# Refining a minibinder against an actinomycete cupin

An arginine on one of the target's helices meets the starting binder in three ways: through a salt bridge, through hydrogen bonds, and by lying against an aromatic ring. The target is a cupin type-2 domain-containing protein from Actinomycetes, and the binder is an 82-residue miniprotein. All structures and binding effects here are computed, not measured.

Target sequence: MFKDRFILLDAGQARPGRIPIPPAFSVKARTTDTEGRFSLLEVVVAQEIPRHTHHIADESIYVLEGELIVDFDDRTHTVTRGQFVLLPHGVPHALRPGAGRPPRVLQISSPGGWECFVEDMIEARSQISTGGRLDPVQLNLIAGKYDITYEEERRSV

Starting binder: GFSEDLQKAAKYFKNEEDFLKLVAKVSNALLEKTSILILKKDFEKIVKEFEKENPKYKFSKDQIKEMREALQSHYDFVSKFL

In silico complex, binder last:
């Protein structure tokens, strides 16, 4: 029944998944909740997110608190509370926290799949990370299932 | 299934549902503070609140330390992708 798709979450609540996603991710709408149309997460962007390309999905970000630094098409943008950015598919981007406390954002993937990719990464941690270092070949094998490509770079620590 | 880090914390719980209740309390507290750092004193307070609400659990200091470290390691890993 279409009425059964109604979801109301209290502050801090997240939709359940097959593994716990940490406090930096709080899934508010899963891909299955929206029949594939989008996923929505509340995210604390605490570390640099390496440069990558979504080949199908657009990423939309609305900043709730703090400063998000967006590197897109060789330009850098500071995005703050109440601001919105649409990161279109097909163009690489990187994200990092601004000065001070990490930003808290709403992150939307359209179409969905993003939270499923995160779950796959968590399950494959020993395959894609050794001693805190990422293996870009292994990361991209998993990411490729979701039409995502991470650019190769020297190790992050 | 749960990653190796999550299993280090989850093994002290009677079932996955109860473990996920603790994870949710940690998640809510860190989102409110806009942080991924699980401070020792904050985690101890969260665990004591959890024990109050779920009296079948009493965790030792060593168990609390191991759980905090496991959750921190898991959160540090995932935060590299979001």
């Amino acid at each position: 029944m279409f009425k059964d798709r109604f979801i109301l979450l209290d502050a801090g609540q997240a939709r359940p998944g097959r593994i716990p996603i940490p406090p930096a991710f709080s899934v508010k709408a899963r891909t299955t909740d929206t029949e594939g149309r989008f996923s929505l997460l509340e995210v604390v962007v605490a570390q640099e997110i390496p440069r990558h390309t979504h080949h199908i999905a657009d990423e939309s970000i609305y900043v709730l608190e703090g400063e998000l630094i967006v590197d897109f098409d060789d330009r850098t943008h500071t995005v703050t509370r109440g601001q919105f950015v649409l990161l279109p598919h097909g163009v690489p981007h990187a994200l990092r926290p601004g000065a001070g406390r990490p930003p808290r954002v709403l992150q939307i993937s359209s179409p969905g799949g993003w939270e499923c990719f995160v779950e796959d990464m968590i399950e494959a941690r020993s395959q894609i990370s050794t001693g805190g270092r990422l293996d870009p070949v292994q990361l991209n094998l998993i990411a490729g299932k979701y039409d995502i490509t991470y650019e190769e770079e020297r190790r992050s620590v | 299934g749960f990653s190796e880090d999550l299993q280090k914390a989850a093994k002290y719980f009677k079932n996955e549902e109860d473990f996920l209740k603790l994870v949710a309390k940690v998640s809510n507290a860190l989102l409110e503070k806009t942080s991924i750092l699980i401070l020792k004193k904050d985690f101890e307070k969260i665990v004591k609140e959890f024990e109050k609400e779920n009296p079948k659990y009493k965790f030792s200091k060593d168990q609390i330390k191991e759980m905090r470290e496991a959750l921190q390691s898991h959160y540090d890993f995932v935060s590299k992708f979001l």

That arginine, Arg125, meets binder Asp5, Ser73 and Phe77. The binder's fourth helix covers a hydrophobic surface that includes target Phe25, Met121 and Ile122, while its first two helices lie against the target's proline-rich loop, Pro20 to Pro23. Each round makes replacements in the incumbent, the best design so far, and is compared with it.

## Round 1: F2I, S73Q and F77L

The binder is modified through F2I, S73Q and F77L, and its predicted affinity falls. In the incumbent, Phe2 rests on target Pro20, Ser73 hydrogen-bonds to Arg125, and Phe77 lies against Met121, Arg125 and Ile128. The variant cannot be placed reliably, so its contacts are unknown. Trading two rings for smaller side chains may cost buried surface.

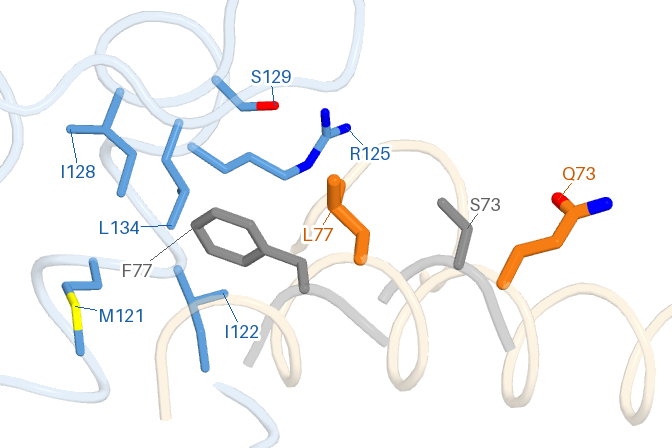
F77L and S73Q near target Met121, Arg125 and Ile128, with old side chains gray, new ones orange and target residues blue. These views use one predicted model apiece and draw its polar contacts as dashes; the text follows the consensus of the predictions, so the two can differ.

## Round 2: D76Y and V78Y

There is reason to expect that D76Y and V78Y weaken binding. Binder Asp76 bonds through its backbone to target Gln47, and Val78 sits among target Pro22, Phe25 and Ile122. No dependable arrangement emerges for the variant, though a tyrosine may simply be too large for the valine's space.

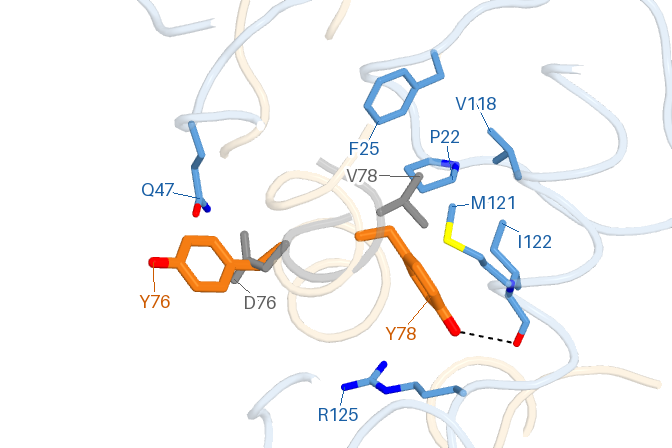
V78Y and D76Y with target Pro22, Phe25, Gln47 and Ile122.

## Round 3: T34N and Y75L

Note on T34N and Y75L: predicted binding goes up. In a binder loop, Thr34 only leans on target Arg104, whereas Asn34 also hydrogen-bonds to it, an amide being a good partner for a guanidinium group. On the fourth helix, Tyr75 touches target Pro22 and Pro23, and the smaller Leu75 touches Pro23 and Ala24. Either change could be responsible, and both are carried forward in the new incumbent.

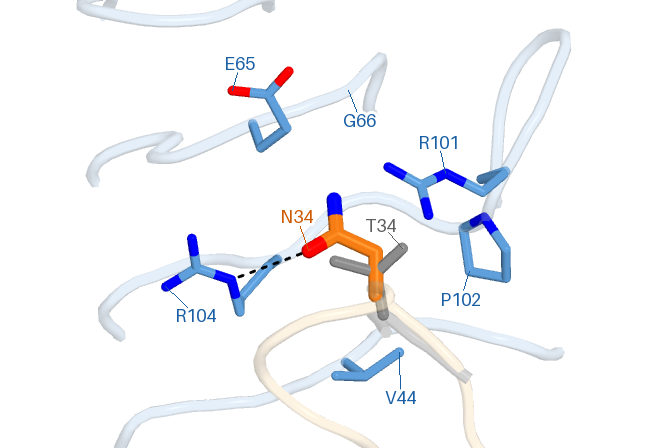
T34N with target Val44, Glu65 and Arg104.

## Round 4: N28E, L31Y and N34T

Introducing N28E, L31Y and N34T is predicted to leave binding about the same. Binder Asn28 bonds to the backbone of target Gly12, but Glu28 finds no lasting partner. Tyr31 keeps leucine's contact with target Arg104 and exchanges Glu42 for Ala11 and Gly12. Thr34 hydrogen-bonds to target Glu65 instead of Arg104. Gains and losses may cancel, and the incumbent stays.

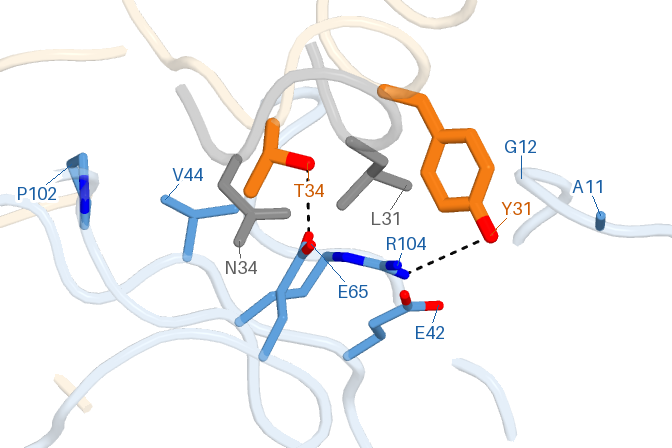
N34T and L31Y with target Ala11, Gly12, Glu65 and Arg104.

## Round 5: N28M and I36R

With N28M and I36R in the binder, computed affinity falls. Met28 touches target Gly12 but loses asparagine's hydrogen bond. Binder Ile36 fits against the nonpolar Ala24, Val44 and Ala46 of the target, while Arg36 reaches Phe25, Ala46 and the Val44 backbone. Binder Asp76 and Ser79 lose their bonds to target Gln47, which suggests that the long, charged side chain disturbs its neighbours.

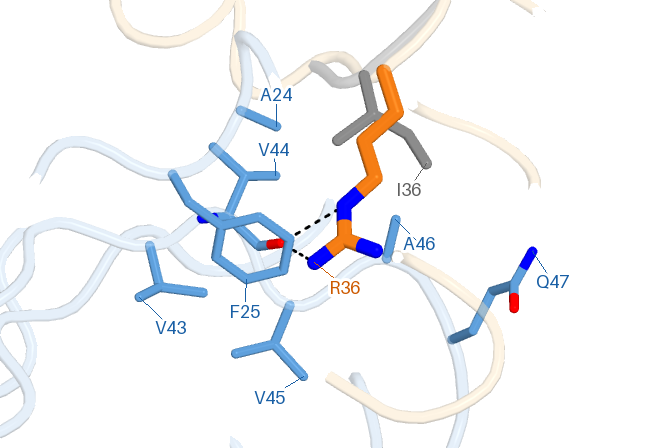
I36R with target Phe25, Val44, Ala46 and Gln47.

## Round 6: I36L, S73Y and H74E

Weaker binding is to be expected from I36L, S73Y and H74E. Binder Leu36 keeps isoleucine's partners. Tyr73 lies against target Arg125 without serine's hydrogen bonds, and Glu74 forms a salt bridge with that arginine but gives up histidine's contacts with target Pro22 and Ile122. An added charge pair apparently does not repay those losses.

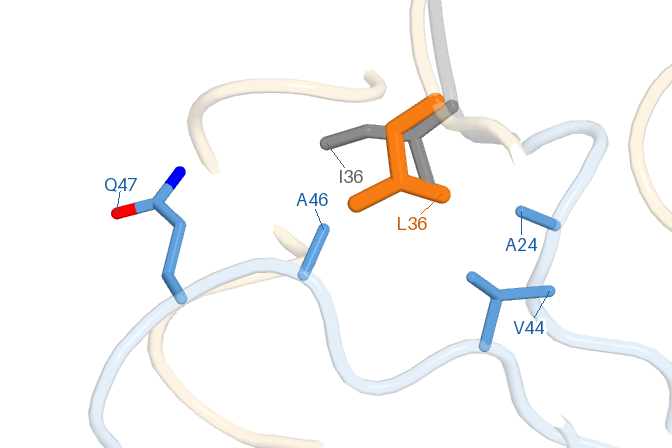
I36L with target Ala24, Val44 and Ala46.

## Round 7: L30M, H74D and L75W

For L30M, H74D and L75W, modelled binding goes down. Binder Met30 touches target Pro23 as leucine does, and Trp75 keeps Pro23 while trading Ala24 for Pro22. Asp74 leaves target Pro22 and Ile122 to pair with Arg125, and binder Asp76 loses its bond to Gln47. Both acids at position 74 sacrifice histidine's packing, a plausible shared cause, although neither is tested alone.

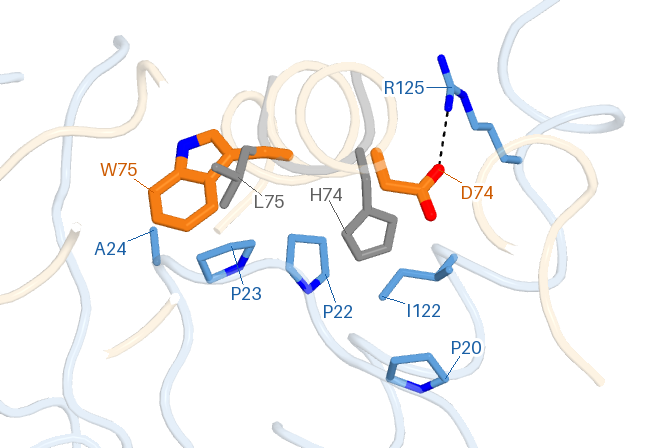
H74D and L75W with target Pro22, Pro23, Ile122 and Arg125.

## Round 8: L31M and F81D

Introducing L31M and F81D is expected to lower binding. Binder Met31 preserves the contacts with target Glu42 and Arg104. Phe81 nestles among target Met121, Leu134 and Leu139, of which Asp81 retains only Leu134, and hydrogen bonds to target Gln47 and Arg125 are also lost. A carboxylate facing this oily surface is the likelier culprit.

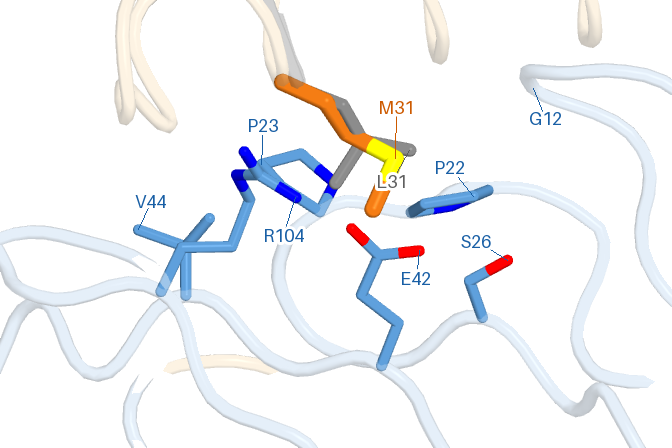
L31M with target Glu42, Val44 and Arg104.

## Round 9: V23Y, L75F and L82N

The binder is altered through V23Y, L75F and L82N, and its predicted affinity holds roughly steady. Binder Val23 only grazes target Pro22, whereas Tyr23 lies on Pro20 and Pro22 and bonds to their backbone. Phe75 keeps target Pro23 but loses Ala24. At the binder's C terminus, Leu82 touches target Ala24, Phe25, Val43 and Val118; Asn82 shifts toward Val45 and Ile49 and bonds to the Val44 backbone. Losses elsewhere, including binder Ser79's bond to Gln47, may offset the gains. The incumbent stays.

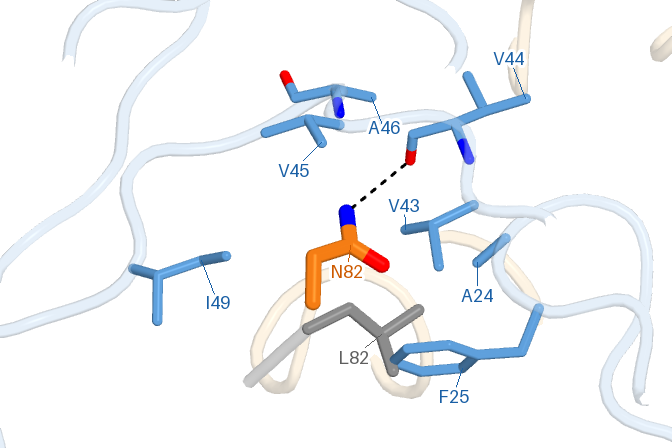
L82N with target Phe25, Val43, Val44 and Ile49.

## Round 10: L31Q and N34K

There is reason to expect weaker binding from L31Q and N34K. Binder Gln31 leaves target Glu42 and Arg104 for Gly12. Lys34 gains a salt bridge to target Glu65, but loses asparagine's bond to Arg104 and brings a positive charge close to it. Repulsion and lost packing could each contribute.

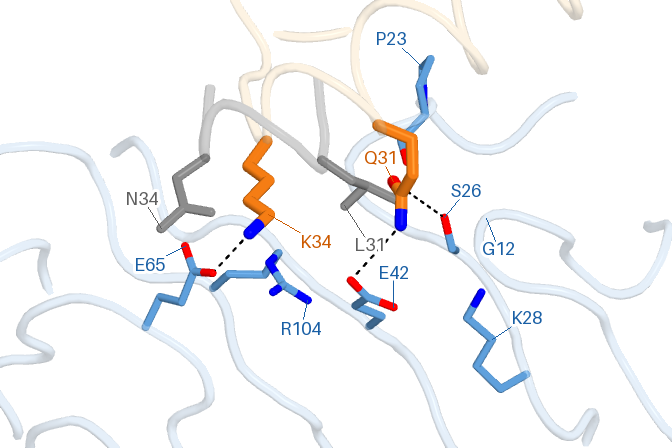
N34K and L31Q with target Gly12, Glu42, Glu65 and Arg104.

## Round 11: S79M and F81I

Note on S79M and F81I: computed binding goes down. Binder Met79 touches target Ala46 and Gln47 without serine's hydrogen bond, and Asp76 loses its bond to Gln47 as well. Ile81 keeps target Met121 and Leu134 but no longer reaches Leu139. Hydrophobic character alone seems a poor substitute for the hydroxyl, the ring, or both.

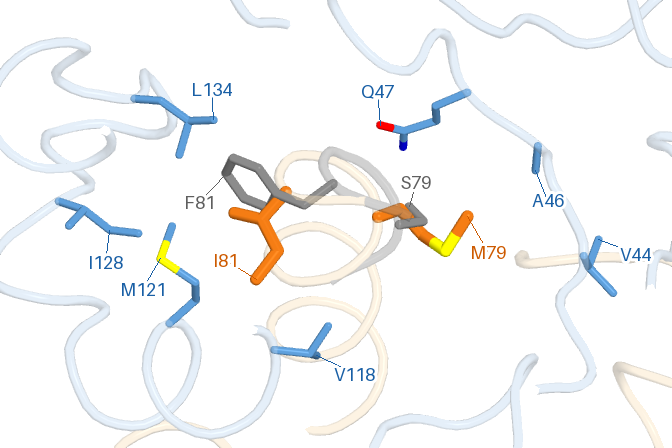
F81I and S79M with target Ala46, Gln47, Met121 and Leu134.

## Round 12: L30W, L31F and F81Y

Introducing L30W, L31F and F81Y is predicted to reduce binding. Binder Trp30 spreads from target Pro23 onto Ala24 and Val44, and Phe31 leaves Arg104 for strand residues including Phe25 and Val43. Binder Asn34 loses its bond to Arg104. Tyr81 bonds through its backbone to target Tyr150 but abandons phenylalanine's hydrophobic partners. The added bulk appears to displace more useful contacts than it creates.

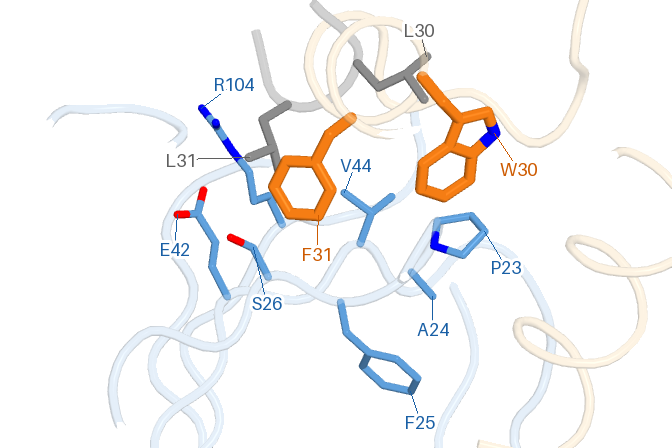
L31F and L30W with target Pro23, Phe25, Glu42 and Val44.

## Round 13: G1K, I36W and S79Y

When the binder takes on G1K, I36W and S79Y, its predicted affinity falls sharply. In the incumbent, Gly1 just brushes target Arg18, Ile36 sits on Ala24, Val44 and Ala46, and Ser79 bonds to Gln47. The variant has no trustworthy placement to explain the drop, but two large rings aimed at the same stretch of target could well crowd it.

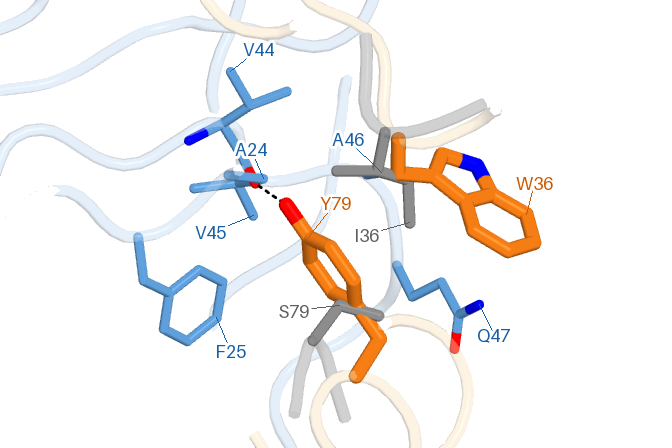
S79Y and I36W with target Ala24, Val44, Ala46 and Gln47.

## Round 14: L30M, S73Y and L82R

The expectation for L30M, S73Y and L82R is weaker binding. Binder Met30 again stays on target Pro23. Tyr73 keeps the backbone bond to target Arg125 but loses the one from serine's hydroxyl. Arg82 bonds to target Gln107 while lying among Phe25, Val43 and Ile49, where burying a charge may cost more than the bond returns.

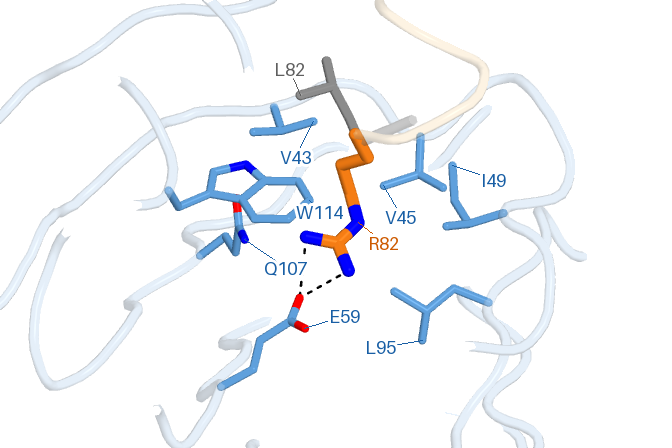
L82R with target Val43, Ile49 and Gln107.

## Round 15: F2Y, L39D and L82G

For F2Y, L39D and L82G, predicted binding goes up by a large margin. Binder Tyr2 rests on target Pro20 just as phenylalanine does, and position 39 has no persistent target contact as either leucine or aspartate. Gly82 gives up leucine's packing and only skims target Phe25, Val43, Ile49 and Trp114.

These contacts do not readily explain the gain. Removing the terminal side chain may let the binder settle differently: its second helix gains contacts from Val23 to target Pro23 and from Asn28 to Ala11, plus a hydrogen bond from Ser27 to the Ala24 backbone, though some packing is lost elsewhere. No replacement can be credited alone, and all three enter the new incumbent.

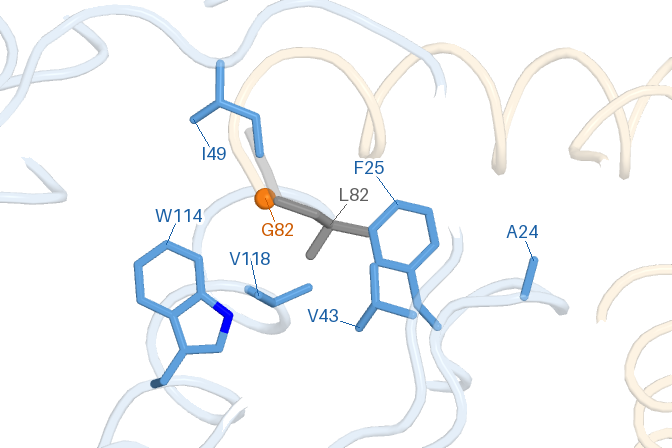
L82G with target Phe25, Val43, Ile49 and Trp114.

## Round 16: F19Y, V26L and K33I

Introducing F19Y, V26L and K33I is predicted to lower binding greatly. Each binder position keeps its partner: Tyr19 touches target Pro20, Leu26 touches Pro23, and the Ile33 backbone bonds to Arg101. Elsewhere, binder Leu20 loses target Pro20, and Phe81 moves from Phe117 and Val118 toward Leu139. This hints at a shifted fit, but hardly accounts for so large a drop. The incumbent stays.

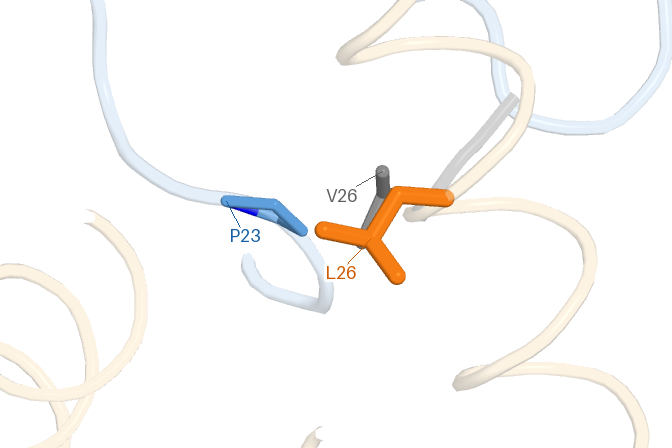
V26L with target Pro23.

## The resulting design: F2Y, T34N, L39D, Y75L and L82G

The best design is the round 15 variant, which also carries the replacements from round 3. It is predicted to bind far better than the start, with a confidently modelled interface.

Final binder: GYSEDLQKAAKYFKNEEDFLKLVAKVSNALLEKNSILIDKKDFEKIVKEFEKENPKYKFSKDQIKEMREALQSHLDFVSKFG

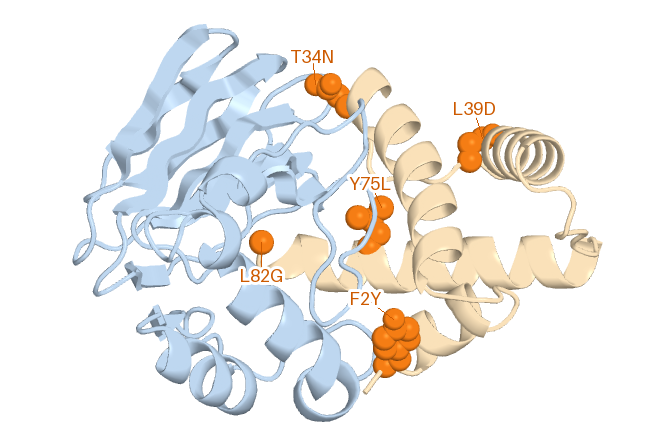
The whole final complex, with the target pale blue, the binder pale orange and side chains that differ from the start as orange spheres.

## What this target wants from a binder

Replacements always come in groups here, so preferences at single positions are inferences. On the binder's fourth helix, the predictions favor phenylalanine at 77 and 81 and a compact valine at 78, which together cover target Phe25, Val118, Met121, Ile122 and Leu134. Around these they favor small hydrogen-bonding residues, Ser73 for target Arg125 and Ser79 for Gln47, with His74 against Pro22 and Ile122.

The target's proline loop suits nonpolar and aromatic cover, supplied by binder residues including Tyr2, Phe19, Val26, Leu30 and Leu75. Near target Arg104, the predictions favor binder Leu31 and a neutral polar residue at 34, with aliphatic Ile36 on target Val44 and Ala46. Binder position 82 appears not to need a side chain, at least alongside Tyr2 and Asp39.

The predictions disfavor designs with large rings at binder positions 36, 73, 78 or 79, acids at 74 or 81, or positive charges at 34, 36 or 82. They also argue against buying a new salt bridge at the price of existing packing and hydrogen bonds.